User: How can a nanobody grip a patch where greasy side chains lie among charges of both signs? The target is YajD, a putative HNH nuclease from Staphylococcaceae.

Target: MKEVNTIPLKKCNKVNCNKLIDFKESYCDEHRHLKNEYKKNYDSLRYERDKMFVRFYNSKQWKDTRRTVMFRDDNLCQNCLRNGLYTKANVVDHVIEVKDDYDKRLDTDNLEALCHECHNNKTIREKKRRAGEG

Starting nanobody: EVQLLESGGGLVQPGGSLRLSCAASGFSFSSSSMYWVRQAPGKGPEWVSTIRKYDGRTYYADSVKGRFTISRDNSKNTLYLQMNSLRAEDTAVYYCAKFDAGDDKSVRIYRGQGTLVTVSS

Predicted complex (target, then binder):
């Protein structure tokens, strides 16, 4: 069922452009390049941010800090310890995530050793909390 | 040859106080985090408190916060646990402990033979 005798028209999305175009399009022929330019800028900003996080986790500063925290925490999962269990830690976890506060990324008070299971469970809880917030 | 010797346990009435000591030898005490754990009859081990190496920060299980105080004297290689406002549920064998992680998924625990604390009327 797609029998329509007229195609709905809309204004080009370029500010101050009054050309009428197919409703399913975003820009007229004269401004079609803006679609790609806006997407390129958004993708570029996301790429640079993600590259910064990759650089951080590969950095000597992070690796040295991770080793220091593991030594501080006796290679014990701190969540398991609080629950009366003695479990070897596998990762160093950010209490406040790097994406939420970059300035605390090397703050050892923001870091604790966790086993894979406790780290995975925290990741699941954080994902649910963010989904519930919308 | 890590050696840990707990002392200071005994029988005490509810609301009373005890101070436990742990004499340590065979390792660098001042460079080690130290732990108190306890085991009540018929139950698994329970972490009680930690004093962290270097910065001396202290941590407590919720069940003992505000009542117990961990401390150390590095000049005497001795760990302490001051226990106040004791309750029947604090009845347990108390161990001081040191942990090392192994190469696999295991963790080595070093502890003494423990000291019995009995809280009873």
């Amino acid at each position: 069922m797609k029998e329509v005798n007229t195609i709905p028209l809309k204004k080009c999305n370029k500010v101050n452009c009054n050309k009428l175009i197919d409703f399913k399009e975003s820009y007229c022929d004269e401004h079609r390049h803006l679609k790609n330019e806006y997407k390129k800028n958004y993708d570029s900003l996301r790429y640079e941010r993600d590259k910064m996080f990759v650089r951080f986790y590969n950095s000597k500063q992070w690796k040295d800090t991770r080793r220091t925290v593991m030594f501080r925490d006796d290679n014990l999962c701190q969540n398991c310890l609080r629950n009366g269990l003695y479990t070897k830690a596998n990762v160093v976890d950010h209490v406040i995530e790097v994406k939420d506060d970059y300035d605390k990324r090397l703050d050892t008070d923001n870091l604790e050793a966790l086993c894979h299971e406790c780290h995975n469970n925290k990741t699941i809880r954080e994902k649910k909390r963010r989904a519930g917030e919308g | 040859e890590v050696q840990l010797l707990e002392s200071g346990g005994g029988l005490v009435q509810p609301g009373g106080s005890l101070r436990l000591s742990c004499a340590a030898s065979g390792f660098s005490f001042s460079s080690s985090s130290m732990y108190w754990v306890r085991q009540a009859p018929g139950k698994g081990p329970e972490w009680v408190s930690t004093i962290r190496k270097y910065d001396g920060r202290t941590y407590y299980a919720d069940s003992v916060k505000g009542r117990f105080t961990i401390s150390r004297d590095n000049s005497k290689n001795t760990l302490y646990l001051q226990m106040n406002s004791l309750r029947a549920e604090d009845t347990a064998v108390y161990y001081c402990a040191k942990f090392d992680a192994g190469d696999d998924k295991s963790v080595r625990i070093y502890r003494g033979q423990g000291t019995l604390v009995t809280v009873s009327s």

Advisor: It has to cover the nonpolar surface without stranding charges away from water or a partner. All the structures and binding effects described here are computed, not measured. Numbering runs sequentially along each chain and follows no antibody scheme.

User: Take T50W/R57K in CDR2. Binder Thr50 grazes target Leu81, and binder Arg57 forms a salt bridge with target Asp109.

Advisor: This is a much poorer predicted binder than the start, with no reliable placement on the target. Tryptophan may be too bulky, but the trial cannot separate the substitutions.

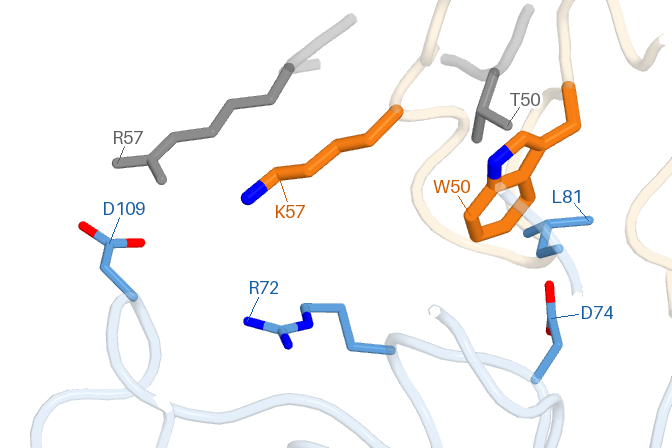
T50W/R57K near target Arg72, Asp74, Leu81 and Asp109, with old side chains gray, new ones orange and target residues blue. Only one of the repeated predictions is pictured each time, with dashes for its possible hydrogen bonds; only those that persist from model to model count as bonds in the text.

User: What about T50I alone, at that same light contact?

Advisor: It is expected to hurt badly. No convincing complex emerges, suggesting that the position needs threonine's small size or its hydroxyl.

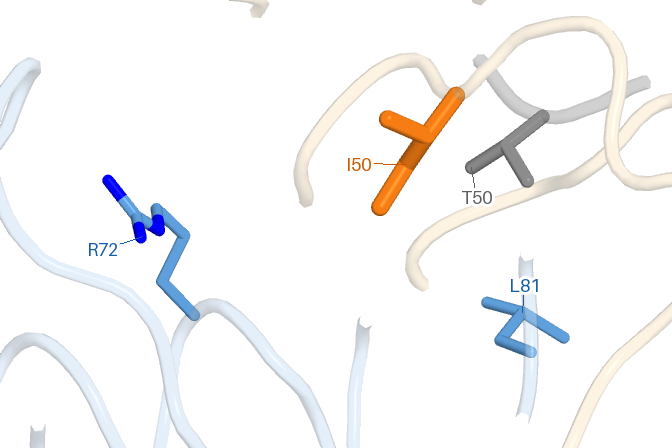
T50I beside target Arg72 and Leu81.

User: And K53E? Lys53 in CDR2 lies against target Phe71 and Arg72, hydrogen-bonds to the Phe71 backbone and pairs with Asp74.

Advisor: Predicted binding is far poorer, and the docking becomes uncertain. Glutamate probably faces repulsion from target Asp74, and it cannot donate that hydrogen bond.

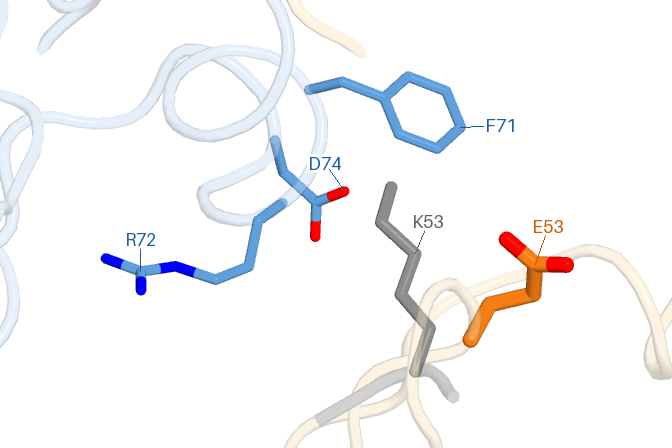
K53E with target Phe71, Arg72 and Asp74.

User: How does Y54V/R57K fare? In CDR2, Tyr54 rests on target Phe71, while Arg57 pairs with target Asp109.

Advisor: It is a better predicted binder and becomes the current lead. Valine still meets Phe71, lysine keeps the salt bridge, and binder Asp55 now sits near the like-charged target Asp109. These contacts don't explain the gain, and neither substitution can be credited alone.

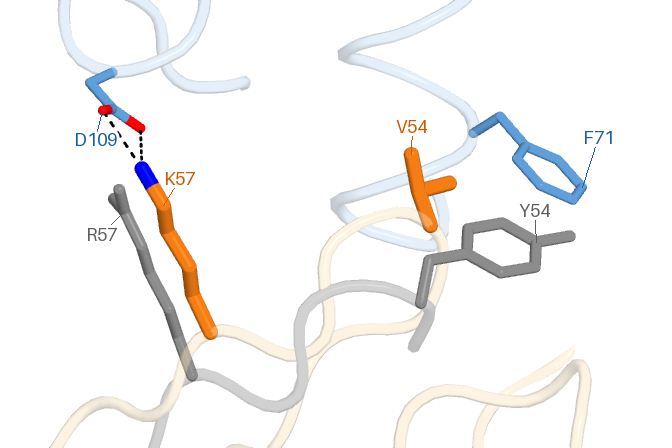
Y54V/R57K with target Phe71 and Asp109.

User: On that lead, what does K53E/I109Y do? It replaces the lysine paired with target Asp74, plus Ile109 in CDR3, which touches target Tyr86.

Advisor: The pair is expected to hurt greatly, leaving no dependable binding geometry. Charge reversal could account for that, so the tyrosine's effect is unknown.

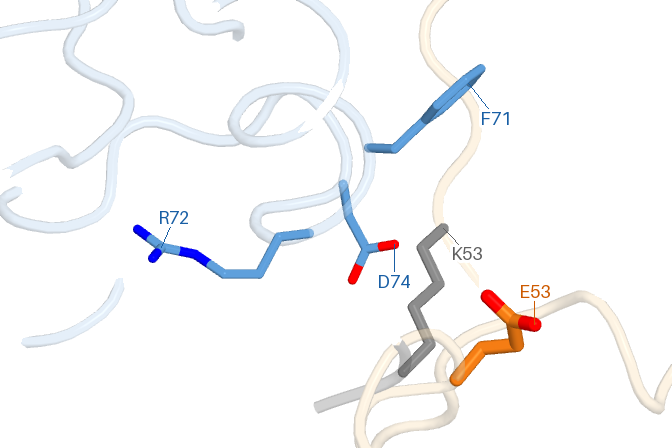
K53E facing target Phe71, Arg72 and Asp74.

User: Consider T50V/V107Y. Binder Thr50 brushes target Leu81, and Val107 in CDR3 contacts target Asn75, Leu76 and Lys88.

Advisor: That gives a poorer predicted binder. Val50 makes no lasting contact. Tyr107 meets target Leu76 and Tyr86 and hydrogen-bonds to the latter's backbone, but binder Tyr35 loses touch with Leu76. The larger ring may disturb neighbouring packing, though Val50 could share the blame.

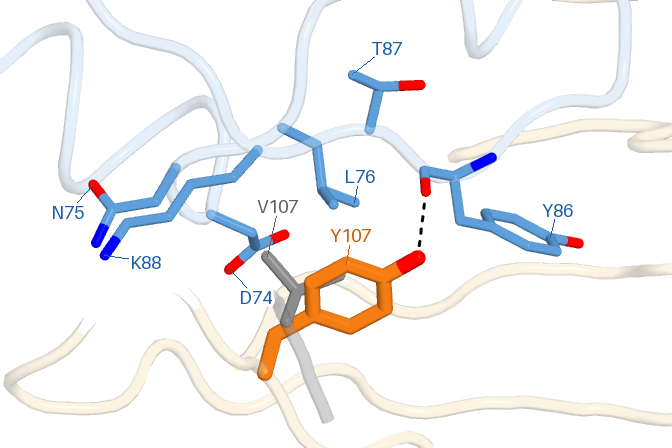
V107Y among target Asn75, Leu76, Tyr86 and Lys88.

User: What of S33N/A101H? Ser33 in CDR1 skims target Arg72 and Asp74, and Ala101 in CDR3 just reaches target Asn75.

Advisor: Together they are expected to hurt. Yet Asn33 hydrogen-bonds to target Asp74 and the Arg72 backbone, His101 lies against target Asp74 and Asn75, and the backbone of binder Asp104 bonds to target Lys88. Perhaps stripping water from these polar groups costs more than the contacts repay.

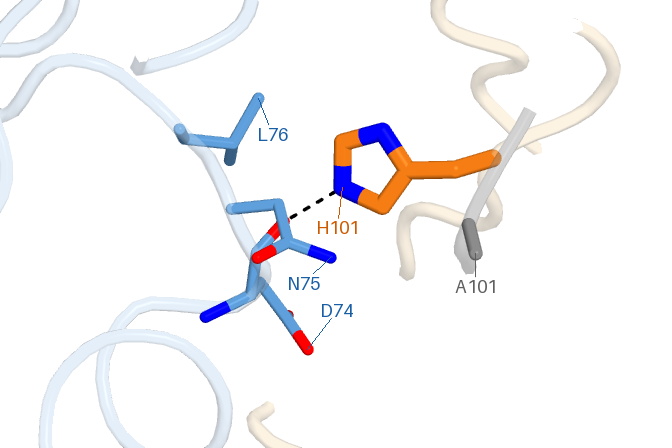
A101H near target Asp74, Asn75 and Leu76.

User: Suppose that serine becomes arginine, S33R.

Advisor: The result is a far poorer predicted binder that cannot be placed with confidence. Crowding, or repulsion from target Arg72, may outweigh any attraction to Asp74.

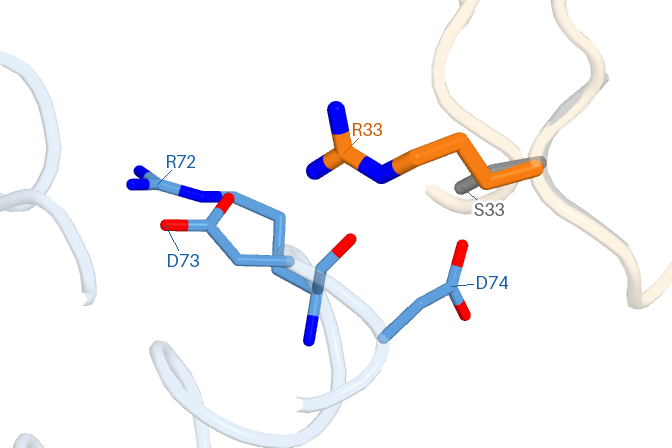
S33R laid onto the current lead's pose, near target Arg72, Asp73 and Asp74.

User: And Y59H? Tyr59 in CDR2 has no persistent target contact.

Advisor: It is expected to help, and joins Y54V/R57K in the current lead. Histidine makes no persistent contact either, so the interface offers no direct explanation.

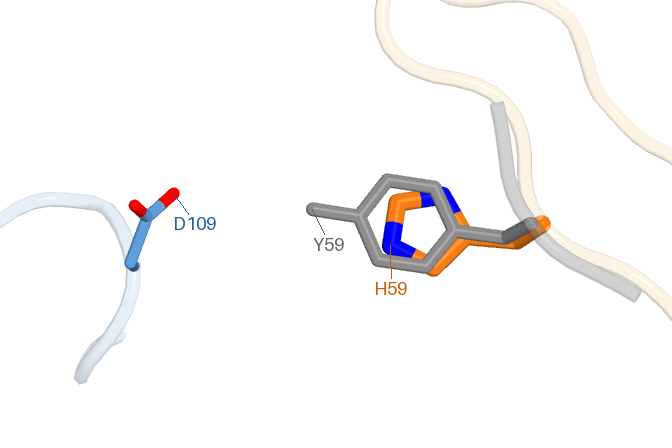
Y59H shown with target Asp109.

User: How about S33K, where the binder's serine still skims target Arg72 and Asp74?

Advisor: Lysine makes a much poorer predicted binder, without a credible docked arrangement. As with arginine, a long cation probably fits badly here.

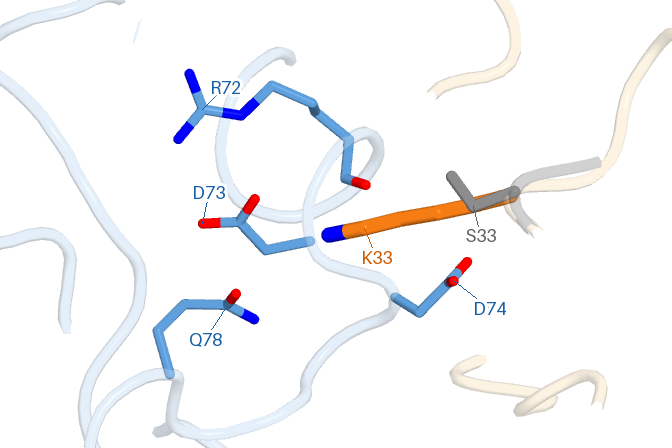
S33K laid onto the current lead's pose, near target Arg72, Asp73 and Asp74.

User: What happens with F99E? Phe99 in CDR3 nestles against target Leu76 and Tyr86.

Advisor: This is expected to hurt severely. No trustworthy complex remains, plausibly because a carboxylate is costly to bury where the nonpolar ring sat.

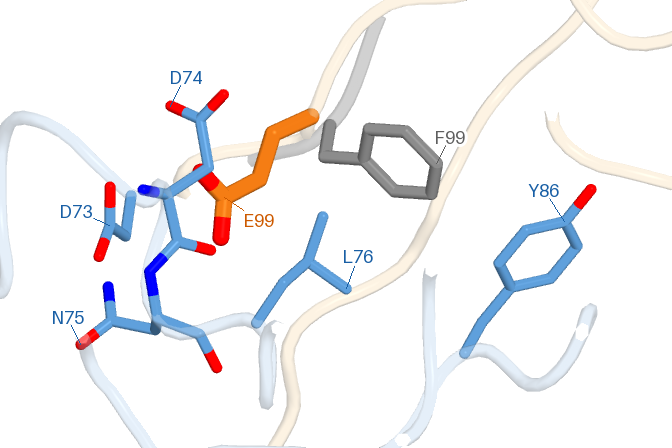
F99E laid onto the current lead's pose, near target Asp74, Leu76 and Tyr86.

User: And Y35D? Tyr35 in CDR1 hydrogen-bonds to target Asp74 and presses against it, Leu76 and Leu81.

Advisor: Predicted binding is much poorer, with no clear bound orientation. Aspartate likely gives up the leucine packing while setting one acid beside another.

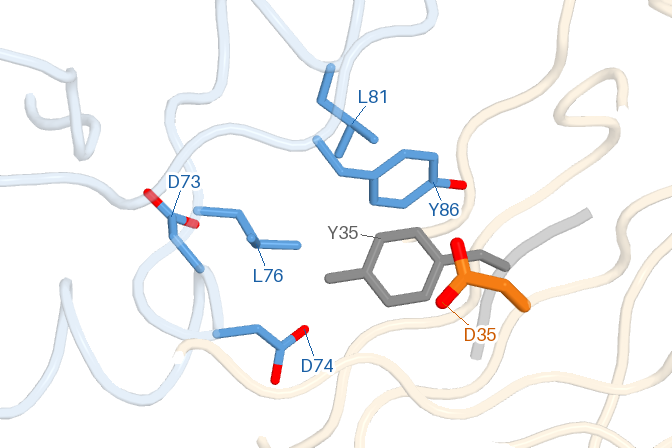
Y35D with target Asp74, Leu76 and Leu81.

User: Take F99R/S106T in CDR3. Phe99 covers target Leu76 and Tyr86, while Ser106 grazes target Lys88.

Advisor: It is a far poorer predicted binder. Arg99 touches target Asp74 and Leu76 and bonds to the Asp74 backbone, but leaves Tyr86. Thr106 holds no stable contact. Binder Arg52 also loses a salt bridge to target Asp109, and binder Asp103 a backbone hydrogen bond to target Lys88. Lost aromatic packing would fit both substitutions at position 99, although S106T may contribute.

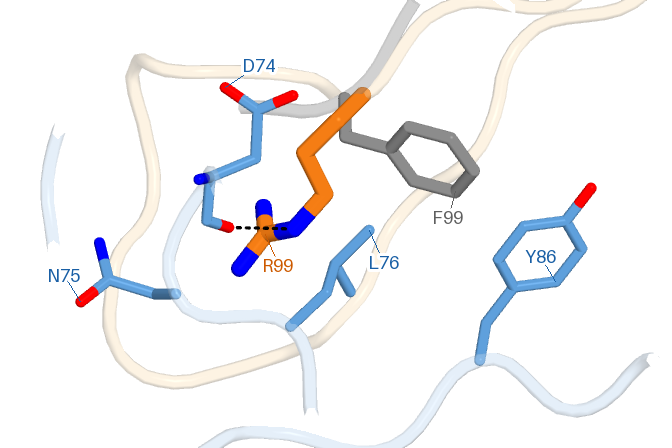
F99R with target Asp74, Leu76 and Tyr86.

User: What about K57G, at the binder lysine paired with target Asp109?

Advisor: Predicted binding is essentially unchanged, so the current lead keeps lysine. Glycine makes no regular contact, and binder Arg52 switches its salt bridge from target Asp109 to Asp73. The bridge from position 57 therefore seems dispensable.

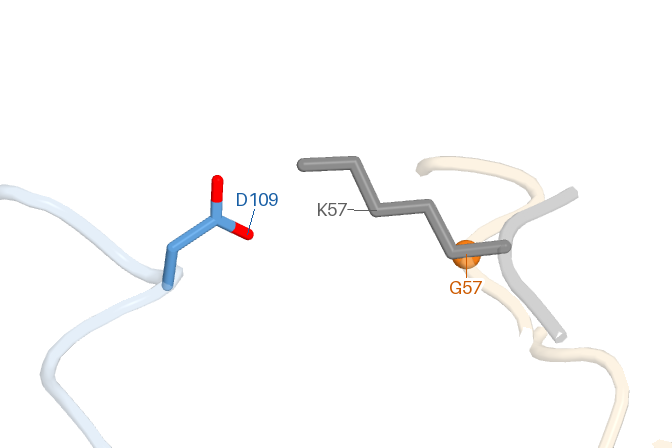
K57G beside target Asp109.

User: And T50Y/K105Y? Binder Thr50 lightly touches target Leu81, and Lys105 in CDR3 scarcely meets target Lys88.

Advisor: The combination is expected to hurt greatly, and its placement is unresolved. That fits limited room at position 50, but K105Y is not tested alone.

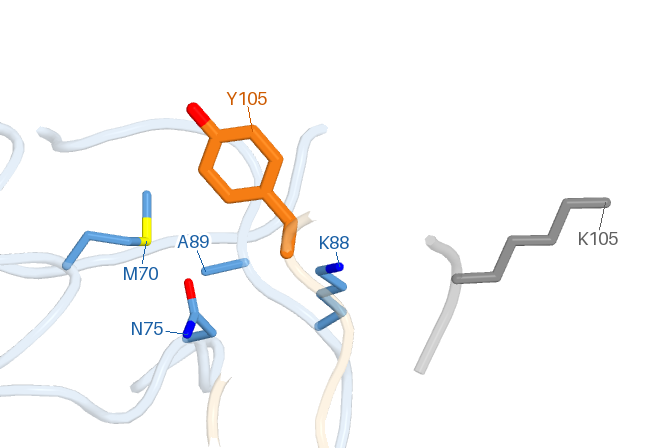
K105Y laid onto the current lead's pose, near target Asn75 and Lys88.

User: What does R52Y/V54T do in CDR2? Arg52 pairs with target Asp109 but lies against the like-charged target Arg72, and Val54 touches target Phe71.

Advisor: It yields a better predicted binder and becomes the current lead. Tyr52 keeps the contact with target Arg72 without the salt bridge, and Thr54 reaches both target Phe71 and Arg72. Relief of charge repulsion is a plausible reason, though either substitution could be responsible.

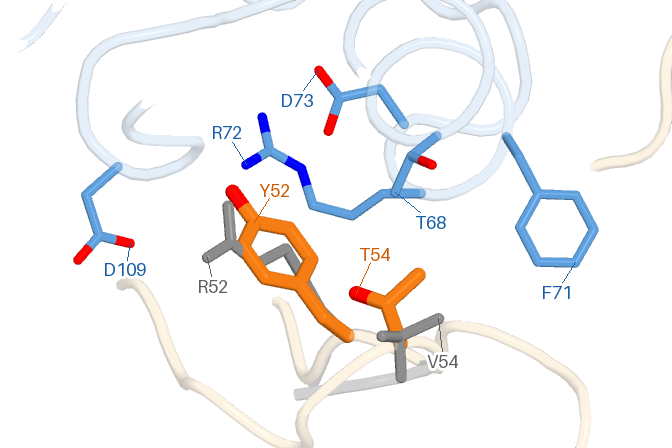
R52Y/V54T with target Phe71, Arg72 and Asp109.

User: Which design comes out best, and what does this target want?

Advisor: The best carries R52Y/Y54T/R57K/Y59H relative to the start. It is a far better predicted binder, with an interface modelled at moderate confidence.

Its sequence: EVQLLESGGGLVQPGGSLRLSCAASGFSFSSSSMYWVRQAPGKGPEWVSTIYKTDGKTHYADSVKGRFTISRDNSKNTLYLQMNSLRAEDTAVYYCAKFDAGDDKSVRIYRGQGTLVTVSS

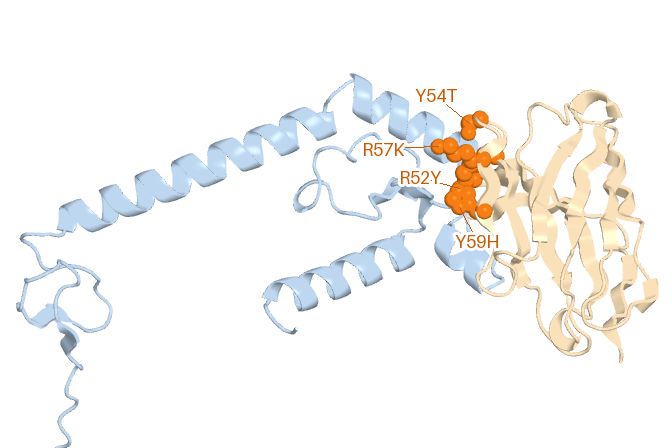
The whole complex, with the target pale blue, the binder pale orange and side chains that differ from the start as orange spheres.

The predictions favor aromatic and nonpolar cover for target Leu76, Leu81 and Tyr86, supplied by binder Tyr35, Phe99, Val107, Ile109 and framework Trp47. Target Asp74 is best served by a hydrogen bond from binder Tyr35 and the positive charge of Lys53. Beside target Phe71 and Arg72, the binder's neutral Tyr52 and Thr54 are favored as a pair. Binder His59 is preferred for unclear reasons, while the salt bridge from position 57 appears optional.

The predictions also favor keeping the binder's small Ser33 and Thr50, and avoiding acids at positions 35, 53 and 99, long cations at 33 and extra bulk at 50.